# Nanobody mutations against bacterial large ribosomal subunit protein uL22

Target, uL22: MEAKAVARYIRMAPRKSRVIVDLIRGKYVDEAMETLRFTGRRAAGPVQKVLASAIANAKVKFDAKVDILYIKEAFVDKGPTLRRFMPRAMGRATRINKMTSHITVVVAERQ

Starting nanobody, numbered sequentially like the target: QVQLVESGGGLVQPGRSLRLSCAASGYDISLGKSAWYRQAPGKQRELVASIRGDSGIEYADSVKGRFTISRDNGKNTVYLQMNSLKPEDTAVYYCNVGGETYWGQGTQVTVSS

The predicted pose of the binder on its target:
């Protein structure tokens, strides 16, 4: 039995998001939350939210025992690149490209 | 705010038993691993026992067969039953939950004649 959560359109480059998911893959969910809490990286917040959603889904789907849940799968897909304008002095603006990510976390009970 | 309150420590003779309790508030202990650590004077803090789920129990080699970790999720409390106590078990015992995030203040256990 497993449960999944997906966060789409996270305003973070896929490479930066992948660094975070690589740190937590295979860990028990309580250990993963600790790892995310103490990392200084900006991508930790969105990953924490996706993990929390996966845990909640597991509780709904099969009444999971959270203390034995682990991260079975975690991965990042590239989302669309967003065009933005960065304000400059004297009323000018420049176009900048902002990458997005889709983050997937799958949890299961460890036997 | 998360609080962990240990109790049950004291001075006992070798061969006797003590039961430590750790009552948690502000944190649901069923969400992860619960553990007992100890620190003797001049030594590093060491894992004594941990519990996760029904079958995820670990013990330090020095306490196997003598100590039993358990918990009551309904009372949000972690226990350490310490039997056949030895002078080398003398230490401050700490309750730990939430990975390394939440620690109790410690309870002194002294085993001496």
């Amino acid at each position: 039995m497993e449960a999944k959560a997906v966060a789409r359109y996270i305003r973070m480059a896929p490479r930066k998001s992948r660094v975070i998911v690589d740190l937590i893959r295979g860990k028990y969910v309580d250990e993963a939350m600790e790892t995310l809490r103490f990392t200084g990286r900006r991508a930790a917040g969105p990953v924490q939210k996706v993990l929390a959603s996966a845990i909640a889904n597991a509780k709904v789907k099969f009444d999971a025992k959270v203390d034995i849940l682990y991260i079975k799968e975690a991965f990042v897909d590239k989302g669309p690149t967003l065009r933005r304008f960065m304000p400059r002095a004297m009323g000018r603006a420049t176009r900048i490209n902002k990458m997005t990510s889709h983050i997937t976390v799958v949890v299961a009970e460890r036997q | 705010q998360v609080q962990l309150v240990e109790s049950g420590g004291g001075l006992v003779q070798p061969g006797r038993s003590l039961r430590l309790s750790c009552a948690a508030s502000g944190y649901d202990i069923s969400l992860g691993k619960s553990a007992w650590y100890r620190q003797a004077p001049g030594k590093q803090r060491e894992l004594v026992a941990s519990i996760r789920g029904d079958s995820g129990i670990e013990y330090a080699d020095s306490v196997k067969g003598r100590f039993t970790i358990s918990r009551d999720n309904g009372k949000n409390t972690v226990y350490l039953q310490m039997n056949s106590l030895k002078p080398e078990d003398t230490a401050v015992y700490y309750c730990n939950v939430g990975g390394e995030t939440y620690w109790g203040q410690g309870t002194q256990v002294t085993v001496s004649s």

All structures, and all judgments of whether a mutation strengthens, weakens or maintains binding, come from computation rather than measurement.

## CDR2 and the target's Asp30 and Glu31

Trial 1 gives the nanobody phenylalanine in place of Arg52 (CDR2) and tyrosine in place of Thr101 (CDR3), and predicted affinity falls sharply. In the starting design, the first template, Arg52 forms salt bridges with the target's Asp30 and Glu31, rests against Tyr28 and Asp67, and hydrogen-bonds to the Asp67 backbone. Thr101 only grazes the target's Glu34, Arg37 and Phe38. The variant has no reliably modelled binding position. Phenylalanine cannot make arginine's polar contacts, but the two mutations are not separated here.

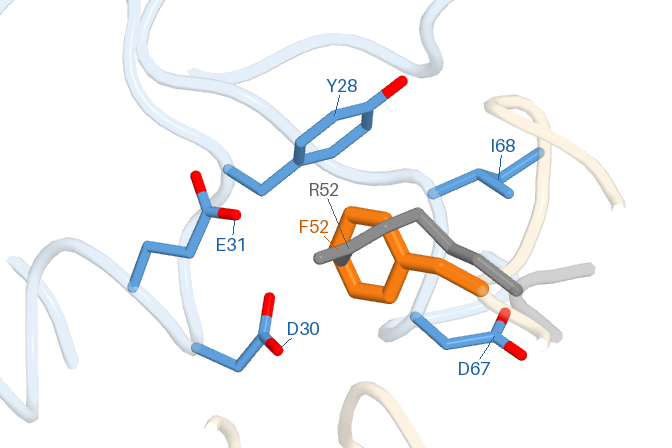
Phenylalanine in place of Arg52, overlaid on the template's pose near target Tyr28, Asp30, Glu31 and Asp67, with the old side chain gray, the new one orange and target residues blue. Dashes in these pictures mark polar contacts in a single prediction; only those that persist from model to model count as bonds in the text.

With glycine in place of Arg52 as its only mutation, trial 2 shows a large fall in predicted affinity. Again no dependable complex emerges. Glycine adds no bulk, so the likely cause is the loss of a long, positive side chain that serves two target carboxylates and a backbone group at once.

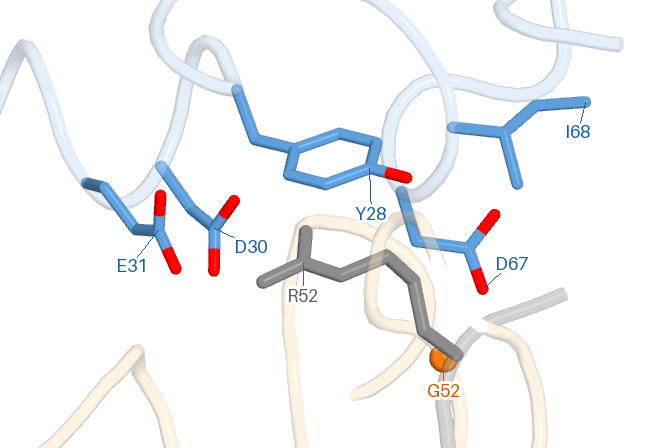
Glycine in place of Arg52, overlaid on the template's pose near target Tyr28, Asp30, Glu31 and Asp67.

## CDR3 and the helix around the target's Glu34

In trial 3, alanine in place of Gly99 makes predicted affinity rise. The glycine has only a marginal contact with the target's Glu34, whereas alanine fits against Asp30 and Glu31 and forms a backbone-mediated hydrogen bond with Asp30. The added methyl group plausibly fills a small gap and limits the loop's flexibility. This variant becomes the template.

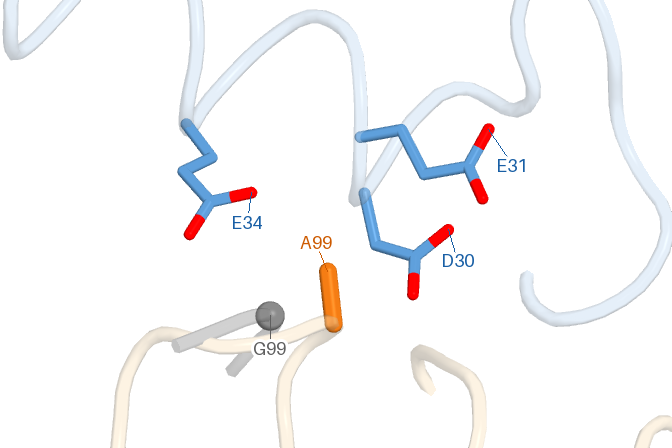
Alanine in place of Gly99, with target Asp30, Glu31 and Glu34.

Predicted affinity holds steady in trial 4, with alanine in place of Thr101. Both residues merely brush the target's Glu34 and Arg37, which suggests that the threonine hydroxyl contributes little. The template keeps Thr101.

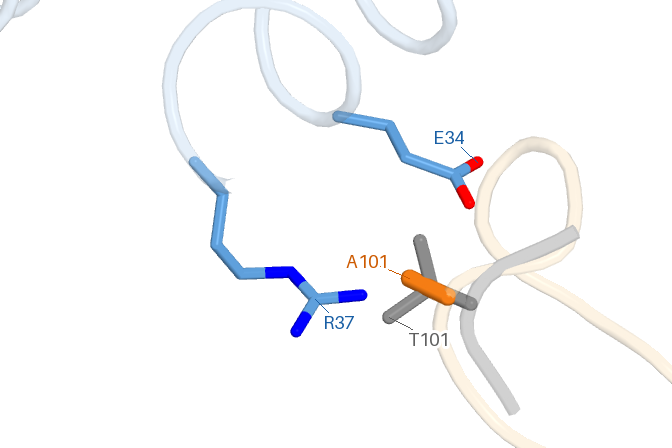
Alanine in place of Thr101, with target Glu34 and Arg37.

## CDR1 and CDR2 around the target's Asp30 and Asp67

Trial 5 introduces tyrosine in place of Lys33 in CDR1, and predicted affinity falls steeply. Lys33 has a backbone-mediated hydrogen bond with the target's Asp30, while the tyrosine variant cannot be placed with confidence. That bond alone does not explain the result. A rigid ring may fit poorly here, or the positive charge may matter beside an acidic surface.

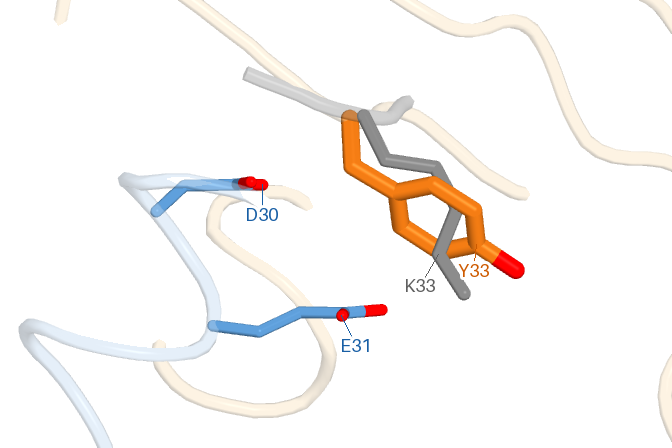
Tyrosine in place of Lys33, overlaid on the template's pose near target Asp30 and Glu31.

Arginine in place of Gly32, in trial 6, brings a large fall in predicted affinity and leaves the binding position uncertain. The glycine lies just within reach of the target's Asp30 and Asp67. A positive charge would seem to suit them, but there may be no room for a long side chain, or CDR1 may need a backbone shape that glycine adopts easily.

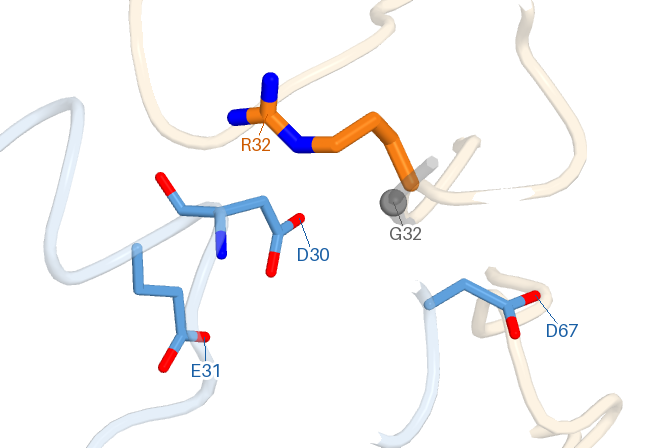
Arginine in place of Gly32, overlaid on the template's pose near target Asp30, Glu31 and Asp67.

Trial 7 combines phenylalanine in place of Leu31 (CDR1) with glycine in place of Ser55 (CDR2), and predicted affinity falls far below the template's. Leu31 makes a hydrophobic contact with the target's Val66, and Ser55 has no persistent partner on the target. The variant yields no trustworthy complex, so its contacts cannot show which mutation is responsible.

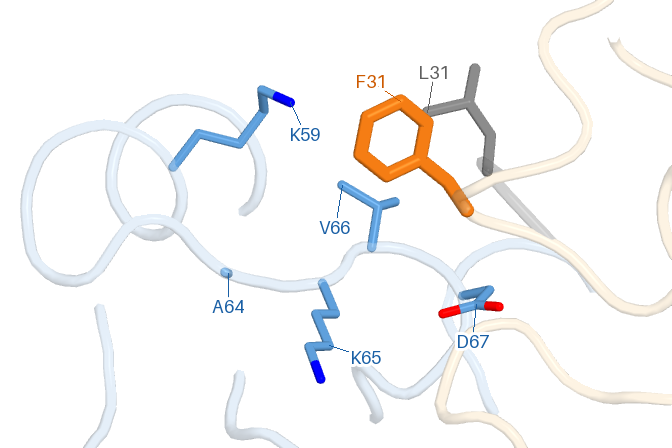
Phenylalanine in place of Leu31, overlaid on the template's pose near target Lys59, Lys65, Val66 and Asp67.

For histidine in place of Arg52 together with glutamate in place of Gly53, trial 8 finds that predicted affinity falls heavily. No convincing arrangement replaces the template's, in which Gly53 makes a backbone hydrogen bond with the target's Asp67. Histidine, short and mostly neutral, is a poor substitute in arginine's salt bridges, and glutamate brings a negative charge toward Asp67. Either could contribute.

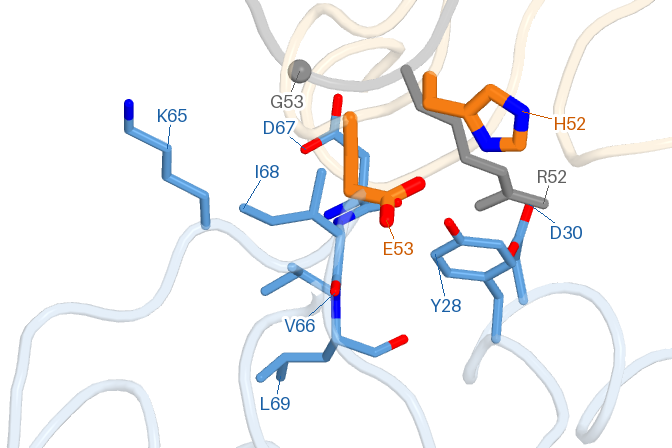
Histidine in place of Arg52 and glutamate in place of Gly53, overlaid on the template's pose near target Tyr28, Asp30, Lys65 and Asp67.

In trial 9, tyrosine in place of Asp54 causes predicted affinity to fall markedly. The aspartate forms a salt bridge with the target's Lys65, and the variant has no well-defined binding position. Losing the charge pair may be responsible, as may forcing a large ring into the CDR2 turn.

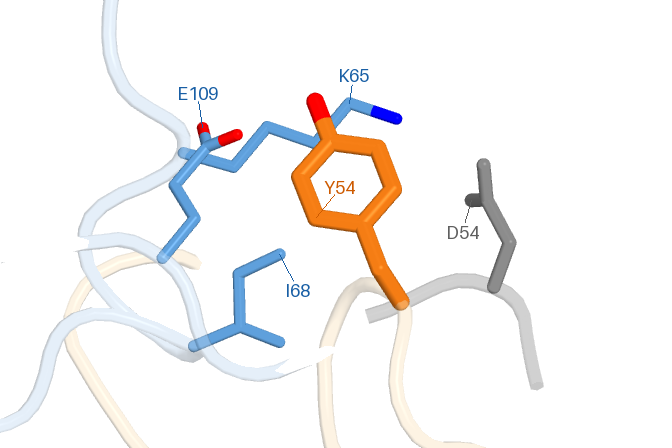
Tyrosine in place of Asp54, overlaid on the template's pose near target Lys65, Ile68 and Glu109.

Proline in place of Gly53 is the mutation in trial 10, where predicted affinity falls a long way and no reliable complex forms in the model. Proline lacks an amide hydrogen and restricts the backbone, so it may disrupt the hydrogen bond to the target's Asp67. Taken with trial 8, this suggests that the position needs glycine's small size or flexibility.

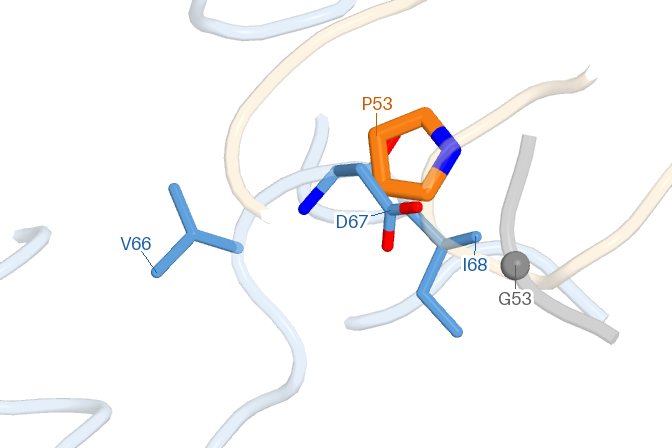
Proline in place of Gly53, overlaid on the template's pose near target Val66, Asp67 and Ile68.

## The target's hydrophobic patch and its acidic border

Trial 11 pairs leucine in place of Arg52 with arginine in place of Glu100 (CDR3), and predicted affinity falls. The nanobody adopts a different orientation, with Leu52 against the target's Asp30 and Met33. Glu100 had been near the like-charged target residue Glu34. Arg100 instead forms salt bridges with Asp30 and Asp67, contacts Tyr28 and Glu31, and hydrogen-bonds to the Asp67 backbone. It thus takes over much of the role of Arg52, suggesting that this acidic site attracts an arginine even from another loop. The template stays as it is.

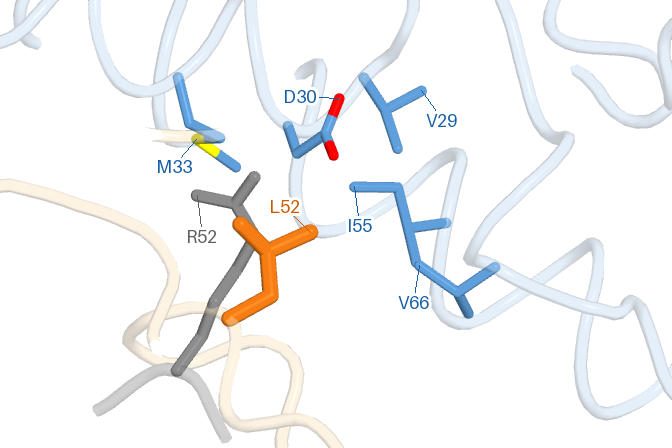
Leucine in place of Arg52, with the template overlaid on the new pose, near target Val29, Asp30, Met33, Ile55 and Val66.

Trial 12 tests phenylalanine in place of Leu31 alone, and predicted affinity rises. Leucine reaches only the target's Val66, but the ring also contacts Val29, Asp30, Met33 and Ile55, apparently filling a mostly hydrophobic patch more completely. The nanobody's Ala99 gives up its contacts with Asp30 and gains one with Glu34. Because the same template underlies trial 7, that earlier fall points to glycine at 55, alone or in combination, perhaps through a looser CDR2. Phe31 joins Ala99 in the template.

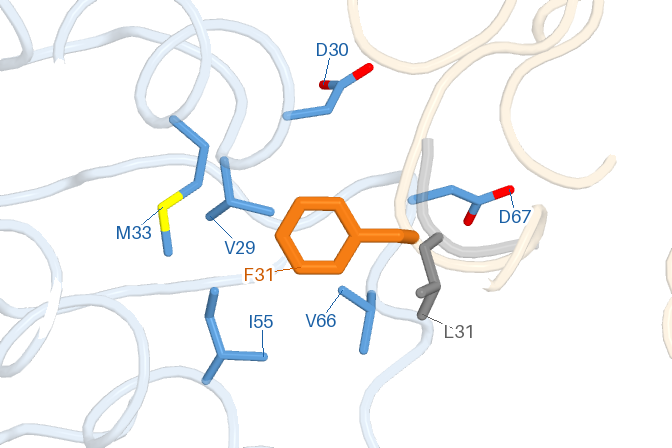
Phenylalanine in place of Leu31, with target Val29, Asp30, Met33, Ile55, Val66 and Asp67.

Isoleucine in place of Asp28 (CDR1) and glycine in place of Ala99 make up trial 13, and predicted affinity falls drastically. The variant cannot be positioned reliably. Reverting to glycine removes the methyl group from beside the target's Glu31 and Glu34, although the starting design tolerates glycine there. Asp28 has no lasting target contact, so any effect of replacing it may be indirect, through the shape of CDR1.

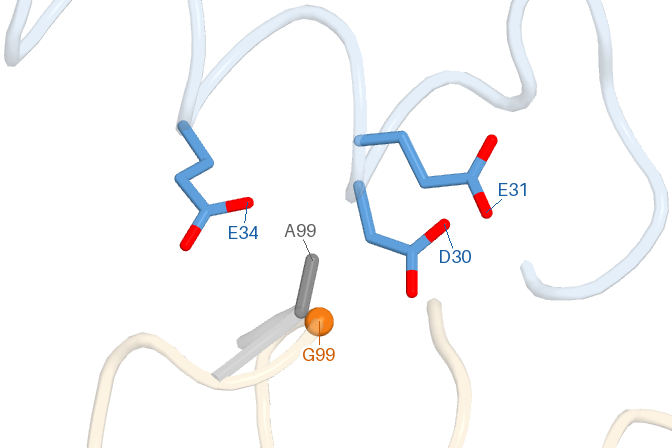
Glycine in place of Ala99, overlaid on the template's pose near target Asp30, Glu31 and Glu34.

## The target's Glu34, Arg37 and Phe38

In trial 14, glycine in place of Glu100 leaves predicted affinity essentially unchanged. The glutamate only skims the target's Glu34, and glycine makes no stable contact. Simply removing the negative charge appears to gain nothing, and the mutation is not kept.

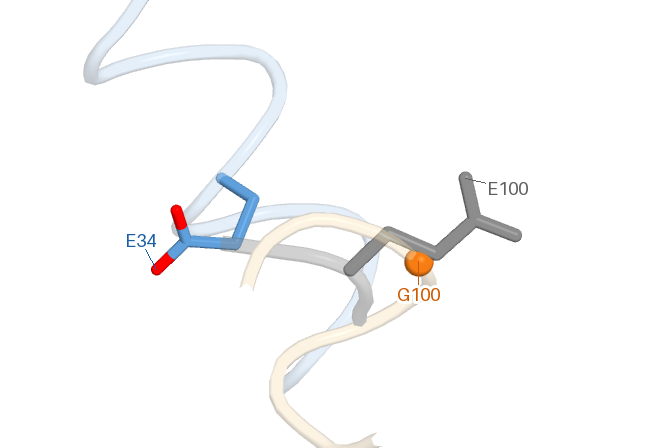
Glycine in place of Glu100, with target Glu34.

With threonine in place of Glu100 and isoleucine in place of Thr101, predicted affinity rises in trial 15. Both old residues make only glancing contacts. Thr100 sits against the target's Glu34 and hydrogen-bonds to it, including through the backbone, while Ile101 nestles against Glu34, Arg37 and Phe38. The nanobody's Ala99 loses its contact with Glu31. A hydroxyl suits a carboxylate, and isoleucine suits an aromatic ring and the aliphatic stems of charged side chains, but neither mutation can be credited separately. Both enter the template.

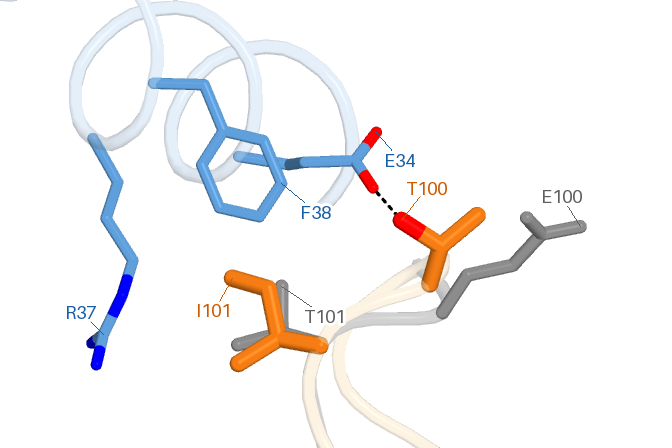
Threonine in place of Glu100 and isoleucine in place of Thr101, with target Glu34, Arg37 and Phe38.

## CDR2 and the target's Lys65

Trial 16 places glutamate in place of Asp54, and predicted affinity stays about level. In this template the aspartate has only slight contact with the target's Lys65, and the longer glutamate does no more. Its tolerance, unlike that of tyrosine in an earlier template, could reflect the retained charge or the absence of a bulky ring. Asp54 remains.

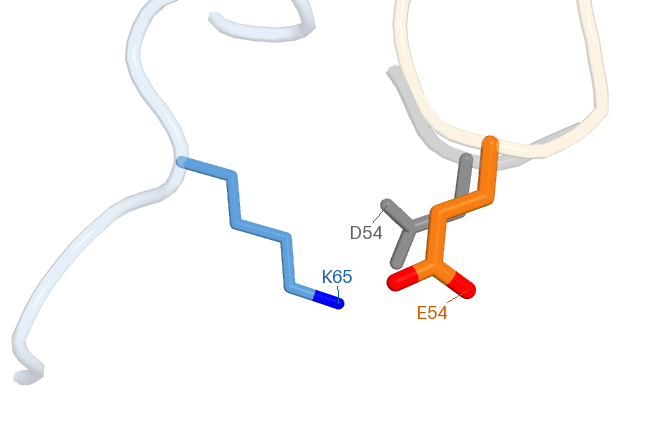
Glutamate in place of Asp54, with target Lys65.

## The interface as a whole

The best design is that of trial 15, carrying Phe31, Ala99, Thr100 and Ile101. Its interface is modelled with confidence, and its predicted affinity is far above the starting design's.

Final nanobody: QVQLVESGGGLVQPGRSLRLSCAASGYDISFGKSAWYRQAPGKQRELVASIRGDSGIEYADSVKGRFTISRDNGKNTVYLQMNSLKPEDTAVYYCNVGATIYWGQGTQVTVSS

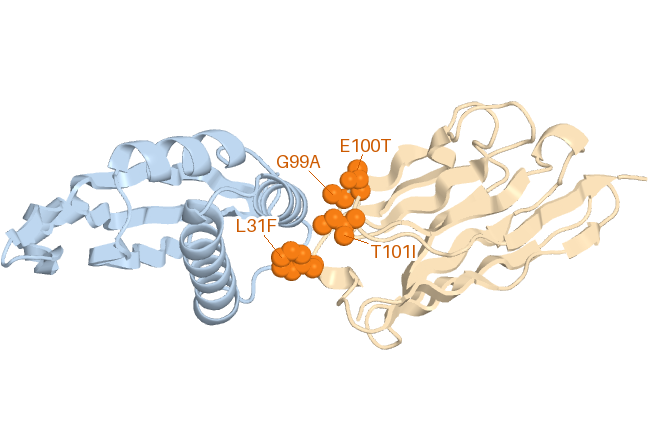
The final complex, with the target pale blue, the nanobody pale orange and side chains that differ from the start as orange spheres.

The predictions favor a binder that covers the target's acidic residues with complementary charges and hydrogen bonds. The nanobody's Arg52 pairs with Asp30 and Glu31, its Lys33 hydrogen-bonds with Asp30, and its Ser30, Gly53 and framework Arg71 engage Asp67. Alongside these, an aromatic side chain at binder position 31 suits the target patch of Val29, Met33, Ile55 and Val66. In CDR3, the favored pattern is a small alanine at 99, a hydroxyl at 100 for the target's Glu34, and a branched hydrophobic residue at 101 for Arg37 and Phe38, with the nanobody's Tyr102 adding a hydrogen bond to Arg37.

The predictions argue against replacing the nanobody's Arg52, Gly32 or Gly53, and against tyrosine at 33 or 54, where either acidic residue serves. Binder positions 28 and 55 also warrant caution despite lacking steady target contacts, though their mutations appear only in pairs.